User: Here are my target, the damage-inducible protein DinB from Pseudomonadota, and a 77-residue minibinder.

Target: MTPQTAIRMADYNSQMNRRLYQAAARLPPEKQHQECGAFFGSLFKTMMHIAVGDTIWLHRFAQHPDALSLREEMEVFAKPRTLDQQLFDTLAELDPYRRKLDLIIIAWAATLTPEQLGQTLRYNNMAGQSMEKDVALLVTHFFNHQTHHRGQASTLLYQAGVDIGVTDLMALVS

Starting binder: MKKAYLFIPKTPKLADFYLRKDPDGTYAVVYRGQVLVRLEDKEEAKEALKALVNFLLKHLGEKPGEYYEEKEIDIDR

Predicted starting complex, target first:
Amino acid sequence: MTPQTAIRMADYNSQMNRRLYQAAARLPPEKQHQECGAFFGSLFKTMMHIAVGDTIWLHRFAQHPDALSLREEMEVFAKPRTLDQQLFDTLAELDPYRRKLDLIIIAWAATLTPEQLGQTLRYNNMAGQSMEKDVALLVTHFFNHQTHHRGQASTLLYQAGVDIGVTDLMALVS
Amino acid sequence: MKKAYLFIPKTPKLADFYLRKDPDGTYAVVYRGQVLVRLEDKEEAKEALKALVNFLLKHLGEKPGEYYEEKEIDIDR
């Protein structure tokens, strides 16, 4: 992971989330919330989990001494207590939350340096255990986790008759 | 034949920050020669630029930017 790659992944992430949310909005709310047997059950719960996971990780990254601006932005965000926490009941409420996260992620990625990526970050996992991991690996995991669950969401959309288009990273970065 | 709309914050510390309209009709928020985000809607892109500028000004310990200049330039140089 490099600063340039983190910036590119943040932009890719934002573009894919816009497509995902536009595609999901084409379904009636009943279909958005329908239990489909997916890992998180429904399309909406899968999209919610991505946002919850991002919120958890951004709070963890905000603990880094050099992340003052991220820490300030994250002060207005609740800390999720579970991985399946429901922050909102509707896509219309979740969409502006997702858009705000994406701008924060883009801005945060633009502040990353080779020195910061070479450091470790100390945080507590959801079980309350103290962890210390390489920042470069954690940033890689952050974007990989989003892409993984977007793959689950896009499959549910495709099964419901909605195609989100081209997802190739190389087609979307400049 | 690339054209840009410079939407520049009024602070010297972020002089490399601007909004660029690309030939495909999309808008790129550019910082230090890198695209940070690409959006289809001009007004949304301008709001994204303002939000990103203010985040990065906070990162530098500076006050929020209040003035943005929009002008058309040739960026093939």

How does the binder sit?

Model: It uses its fourth strand and first helix to meet a mostly helical surface. On the strand, Leu36 and Val37 touch target Ala110 and Ile106. On the helix, Leu52 and Phe55 make hydrophobic contacts, flanked by salt bridges from Glu44 and Lys58. All structures and binding changes here are computed, not measured.

User: On the strand, Arg38's backbone hydrogen-bonds to target Asp11. Is the binder worse after R38T?

Model: No, it is predicted to bind about the same, so the starting design remains the current lead. Threonine keeps the bond, which needs no particular side chain, and touches target Gln15.

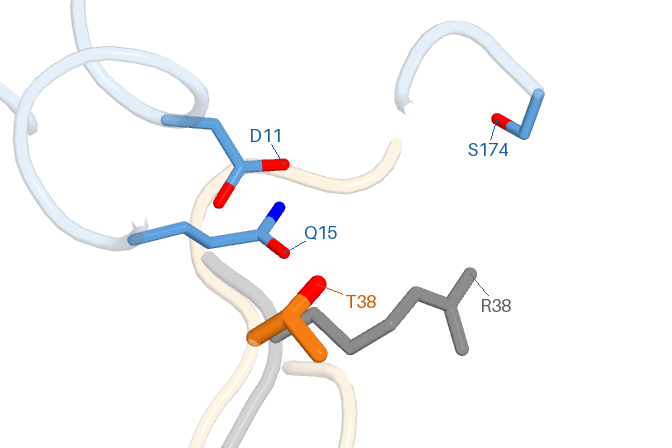
R38T near target Asp11, Gln15 and Ser174, with the old side chain gray, the new one orange and target residues blue. Dashes in these pictures mark polar contacts in a single prediction; the text goes by what most predictions agree on, which may be fewer bonds.

User: Tyr5, on the first strand, has no steady target contact. How's binding affected by Y5W?

Model: It isn't, really, in the prediction. Tryptophan makes no lasting contact either, and Tyr5 stays.

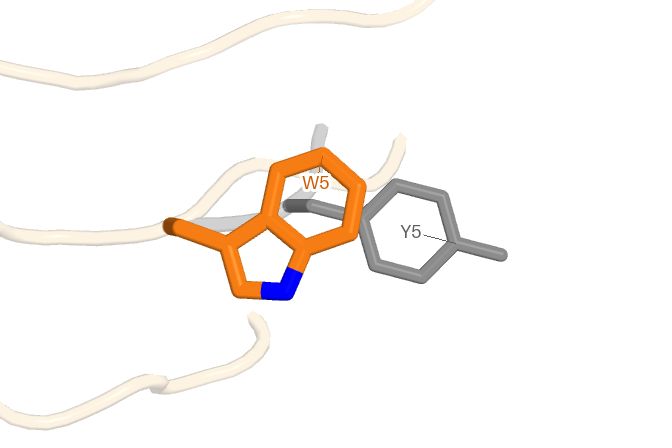
Y5W, with no target residue close enough to draw.

User: Val37 rests against target Ile106. What happens to binding with V37A?

Model: It probably improves, making this mutant the current lead. Alanine still touches Ile106, while binder Leu39 leaves target Arg18 and Phe55 loses a backbone hydrogen bond to target Ser69. Those losses don't explain a gain; perhaps the smaller side chain seats the strand more comfortably.

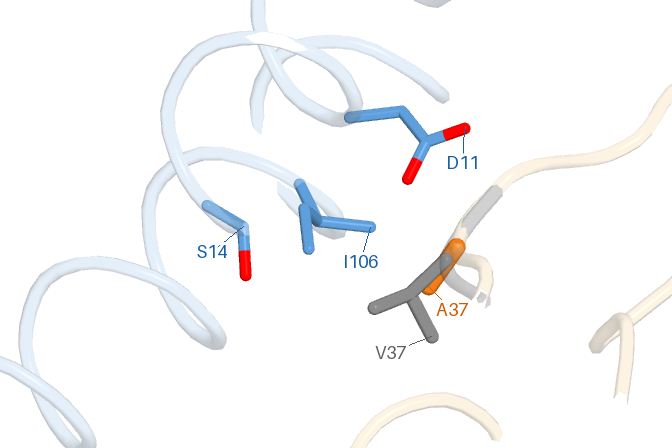
V37A beside target Asp11, Ser14 and Ile106.

User: Ala37 now touches target Ile106, and Lys58 pairs with target Glu73. Should I expect A37M with K58Y to leave binding intact, or change it?

Model: Expect a change for the worse. Methionine reaches target Leu103 as well as Ile106, and tyrosine lies against target Ser69 and Glu72, but the salt bridge is gone. Either mutation could be responsible.

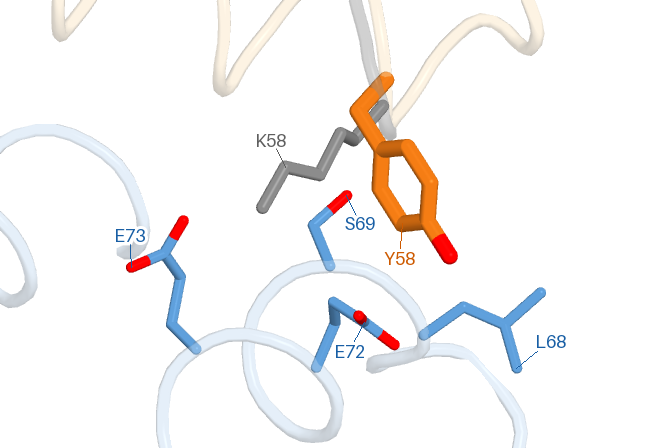
K58Y, one of the two mutations, with target Leu68, Ser69, Glu72 and Glu73.

User: Helix residue Leu56 only grazes target Ala107, Ala110 and Thr111, while Lys58 has its bridge to Glu73. Briefly: L56T plus K58Y, and binding?

Model: The pair is predicted to impair it severely. Threonine makes no steady contact. Tyrosine touches target Leu68, Ser69 and Glu72 and hydrogen-bonds to the last, apparently too little to offset the lost leucine and charge.

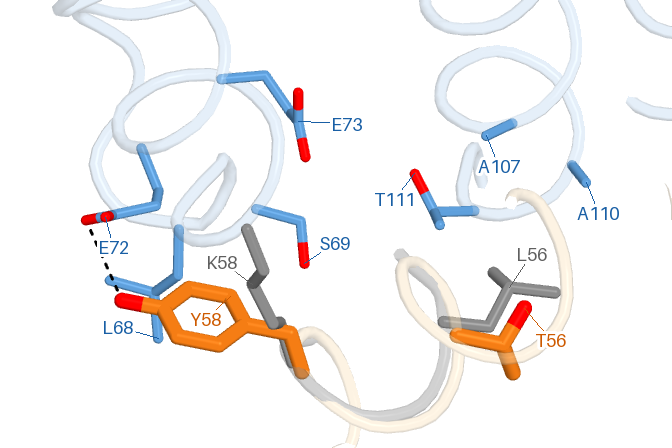
K58Y and L56T with target Leu68, Ser69, Glu72, Glu73, Ala107, Ala110 and Thr111.

User: Before I put K58Y alone on the order sheet, replacing that partner of target Glu73, does it hurt binding?

Model: Yes, predicted binding suffers. Tyrosine touches only target Ser69, and this acidic patch likely prefers a positive charge. The previous mutant's larger drop suggests that L56T adds its own cost, whereas A37M's effect stays unclear.

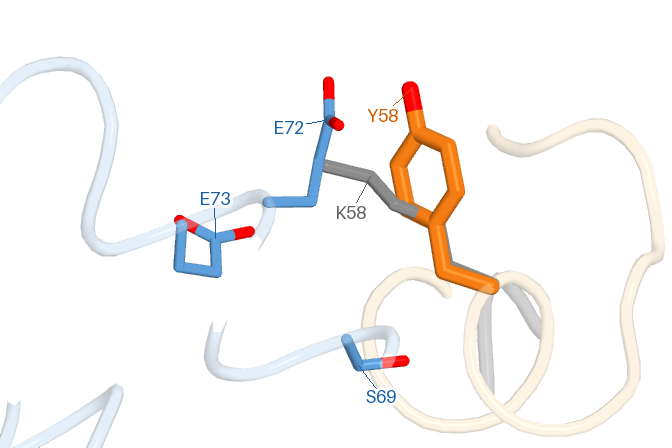
K58Y near target Ser69, Glu72 and Glu73.

User: Back to Arg38 and its backbone bond to target Asp11. Is the binder worse than the current lead after R38S?

Model: Yes, it is predicted to bind worse. Serine keeps that bond, adds another to Asp11 and touches target Gln15, so contacts don't explain the decline. Serine may support a strand less well than threonine or arginine.

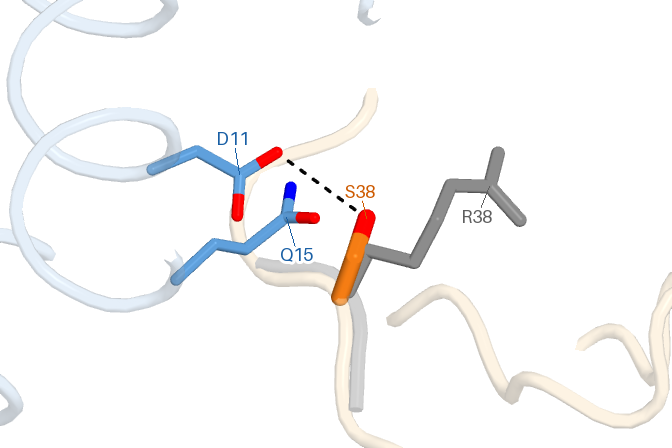
R38S with target Asp11 and Gln15.

User: Glu44 forms a salt bridge with target Arg99. How's binding affected by E44D?

Model: Hardly at all, as modelled. Aspartate keeps the bridge, so the shorter acid seems sufficient. The current lead retains glutamate.

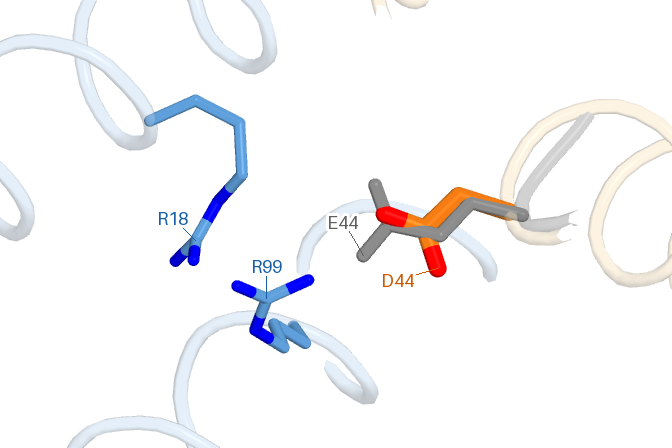
E44D near target Arg18 and Arg99.

User: Near Glu44's bridge to target Arg99, Ala48 just brushes target Leu103. What happens with E44R and A48L together?

Model: Binding probably deteriorates sharply, and no reliable bound arrangement emerges. Arginine could repel Arg99 and leucine could crowd Leu103, but their effects can't be separated.

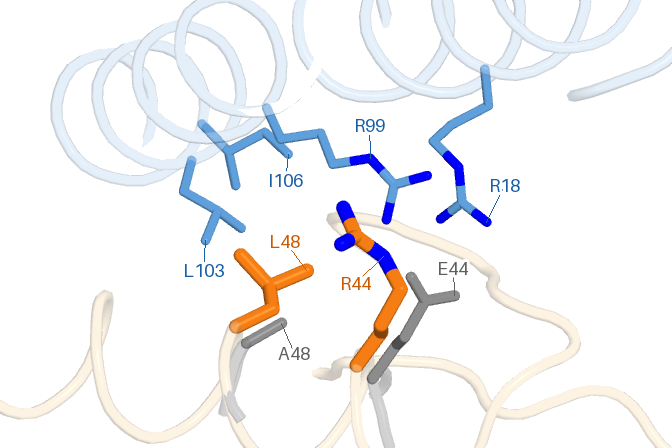
E44R and A48L laid onto the earlier design's pose, with target Arg18, Arg99, Leu103 and Ile106.

User: Ala37 meets target Ile106, and Arg38's backbone holds target Asp11. Should I expect A37G with R38K to change binding?

Model: Yes, expect it to get much worse, with the binder's placement uncertain. Glycine removes the methyl group facing Ile106 and may loosen the strand, though lysine could also contribute.

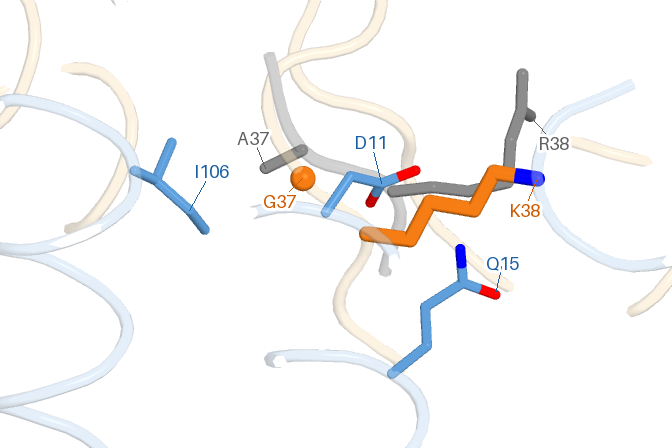
R38K and A37G with target Asp11, Gln15 and Ile106.

User: Phe55 nestles among target Ser69, Leu70, Glu73, Ala107, Trp108 and Thr111, and Glu44 pairs with Arg99. Briefly: E44Q plus F55H?

Model: They impair predicted binding greatly, leaving no trustworthy model of the complex. Glutamine can't form the salt bridge, and histidine is smaller and more polar than this largely hydrophobic pocket probably wants. Either could account for it.

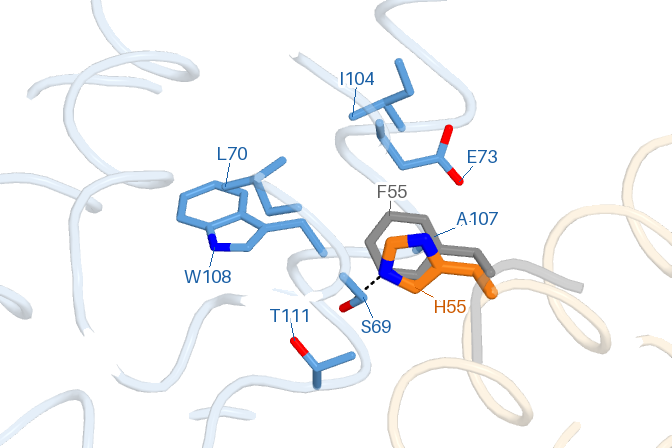
F55H, one of the two mutations, with target Ser69, Leu70, Glu73, Ile104, Ala107, Trp108 and Thr111.

User: Leu52 lies against target Ile106 and Ala107. Before I order L52W, does it hurt binding?

Model: Yes, predicted binding suffers badly, and the binder finds no convincing position. Tryptophan is probably too bulky to fit between the two helices.

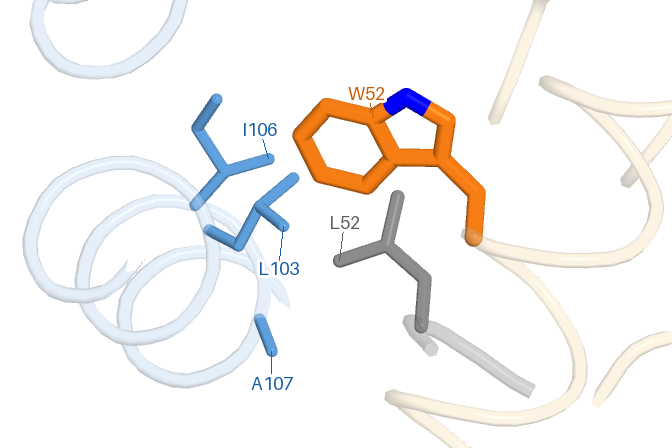
L52W near target Leu103, Ile106 and Ala107.

User: The binder's loop residue Thr11 has no steady target contact, and Ala37 touches target Ile106. Is the binder worse after T11N with A37V?

Model: Yes, it is predicted to bind worse. Asn11 stays clear of the target, valine touches Ile106, and binder Leu39 regains target Arg18. This fits the earlier preference for alanine over valine, although T11N isn't tested alone.

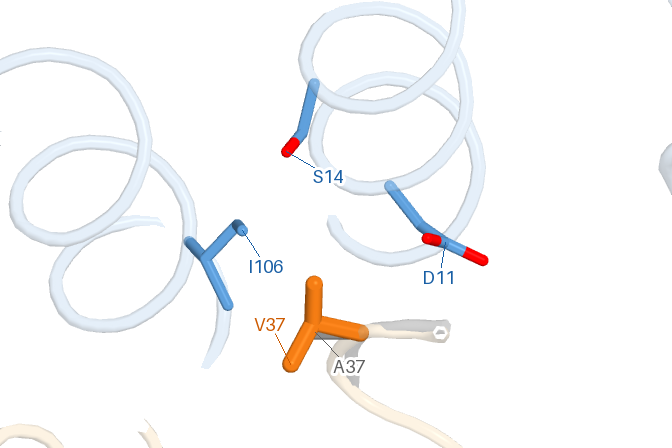
A37V, one of the two mutations, beside target Asp11, Ser14 and Ile106.

User: Leu52 contacts target Ile106 and Ala107, while its neighbor Val53 has no steady partner on the target. How's binding affected by L52I with V53A?

Model: Positively, in the prediction, so both join V37A in the current lead. Isoleucine touches the same two residues, and alanine none. Isoleucine's shape might fit better, or alanine might steady the helix; the contacts don't say which.

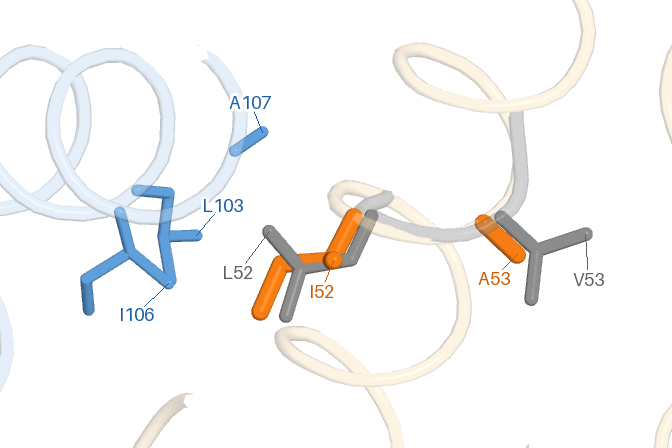
L52I and V53A with target Leu103, Ile106 and Ala107.

User: Leu36 sits against target Ile7 and Ala110, and Ile52 against Ile106 and Ala107. What happens with L36Y and I52T?

Model: Binding probably deteriorates steeply. Tyrosine keeps both contacts, but threonine only skims its partners. A smaller, polar side chain on that hydrophobic patch is a plausible cause, though tyrosine's bulk may matter too.

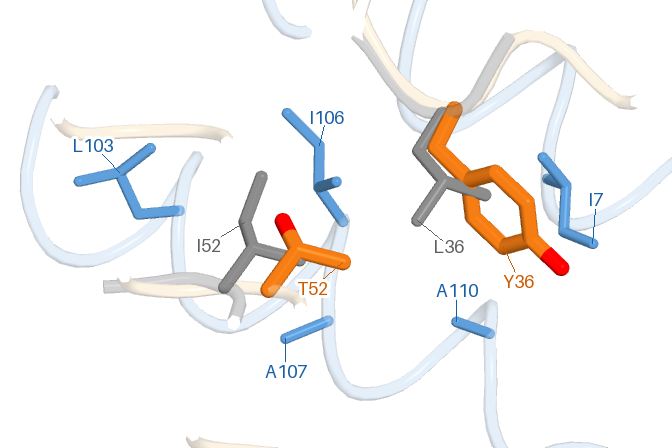
L36Y and I52T with target Ile7, Leu103, Ile106, Ala107 and Ala110.

User: Lys58 now touches target Ser69 and bridges to both Glu72 and Glu73. Should I expect K58R to leave binding intact, or change it?

Model: Expect it to stay intact. Arginine makes the same contacts, supporting the idea that positive charge is what counts here. Lysine stays.

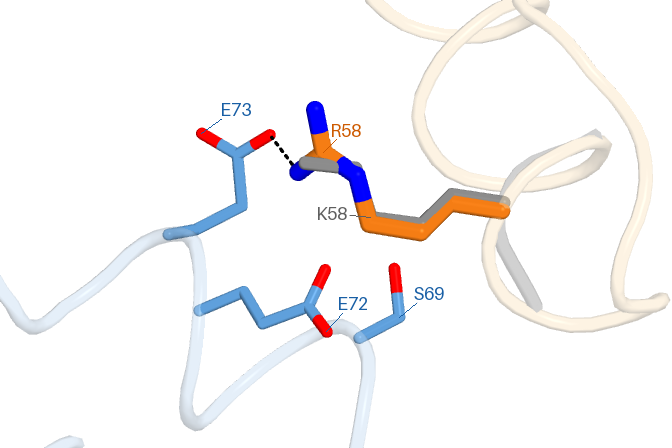
K58R with target Ser69, Glu72 and Glu73.

User: Arg38 still bonds to target Asp11 through its backbone. Briefly: R38T on the current lead, and binding?

Model: No real effect is predicted, so arginine stays. Threonine keeps the bond, adds a second to Asp11 and touches target Gln15. As with serine, extra contacts here bring no gain.

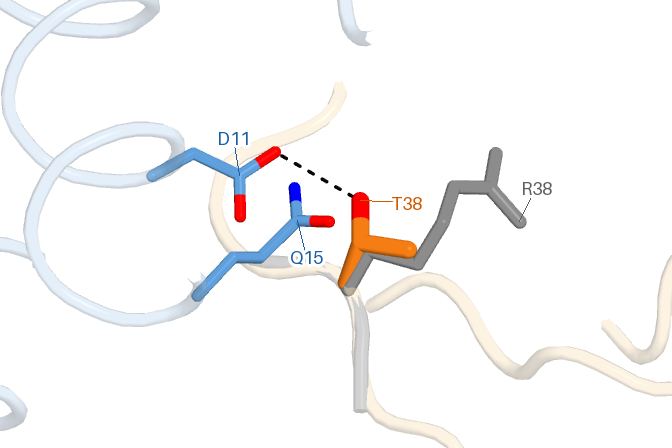
R38T with target Asp11 and Gln15.

User: Gly65, in a loop, has no steady target contact. Before I order G65A, does it hurt binding?

Model: No, it is predicted to help, and the mutant becomes the current lead. Alanine makes no steady contact either, and binder Gln34 leaves target Ile7, so the interface offers no explanation. A stiffer loop is one possibility.

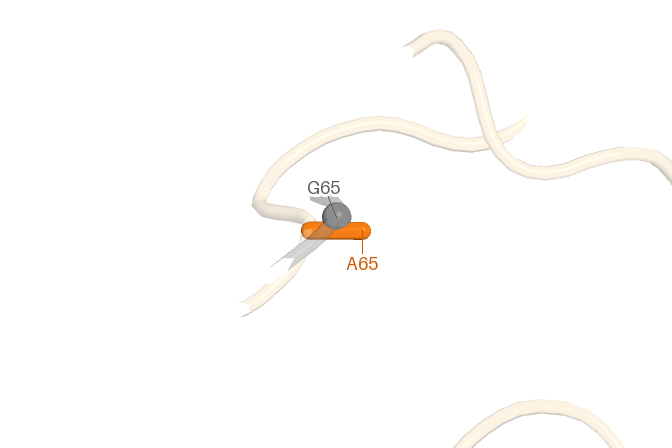
G65A, with no target residue close enough to draw.

User: Which design is best overall?

Model: The one carrying V37A, L52I, V53A and G65A. It has a confidently modelled interface and is predicted to bind far better than the start.

Final binder: MKKAYLFIPKTPKLADFYLRKDPDGTYAVVYRGQVLARLEDKEEAKEALKAIANFLLKHLGEKPAEYYEEKEIDIDR

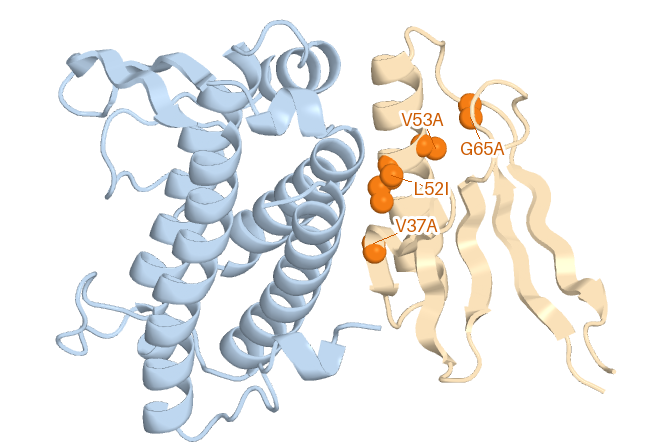
The final complex, with the target pale blue, the binder pale orange and side chains that differ from the start as orange spheres.

User: So what does this target want from a binder?

Model: The predictions favor a snug hydrophobic center with complementary charges at its edges. Binder position 52 suits isoleucine or leucine against target Ile106 and Ala107, and position 37 suits alanine beside Ile106. Phe55, in the pocket by target Leu70 and Trp108, Leu36, against target Ile7 and Ala110, and Leu56 look worth keeping, though each is changed only in combination.

At the edges, the predictions favor glutamate or aspartate at 44, facing target Arg99, and lysine or arginine at 58, facing target Glu72 and Glu73. Position 38 bonds to target Asp11 through its backbone and accepts arginine or threonine. Away from the interface, they favor alanine at 65.

They argue against tryptophan at 52, tyrosine at 58 and serine at 38. Less certainly, since the evidence comes from paired mutations, avoid glycine at 37, polar residues at 52, 55 or 56, and losing the acid at 44.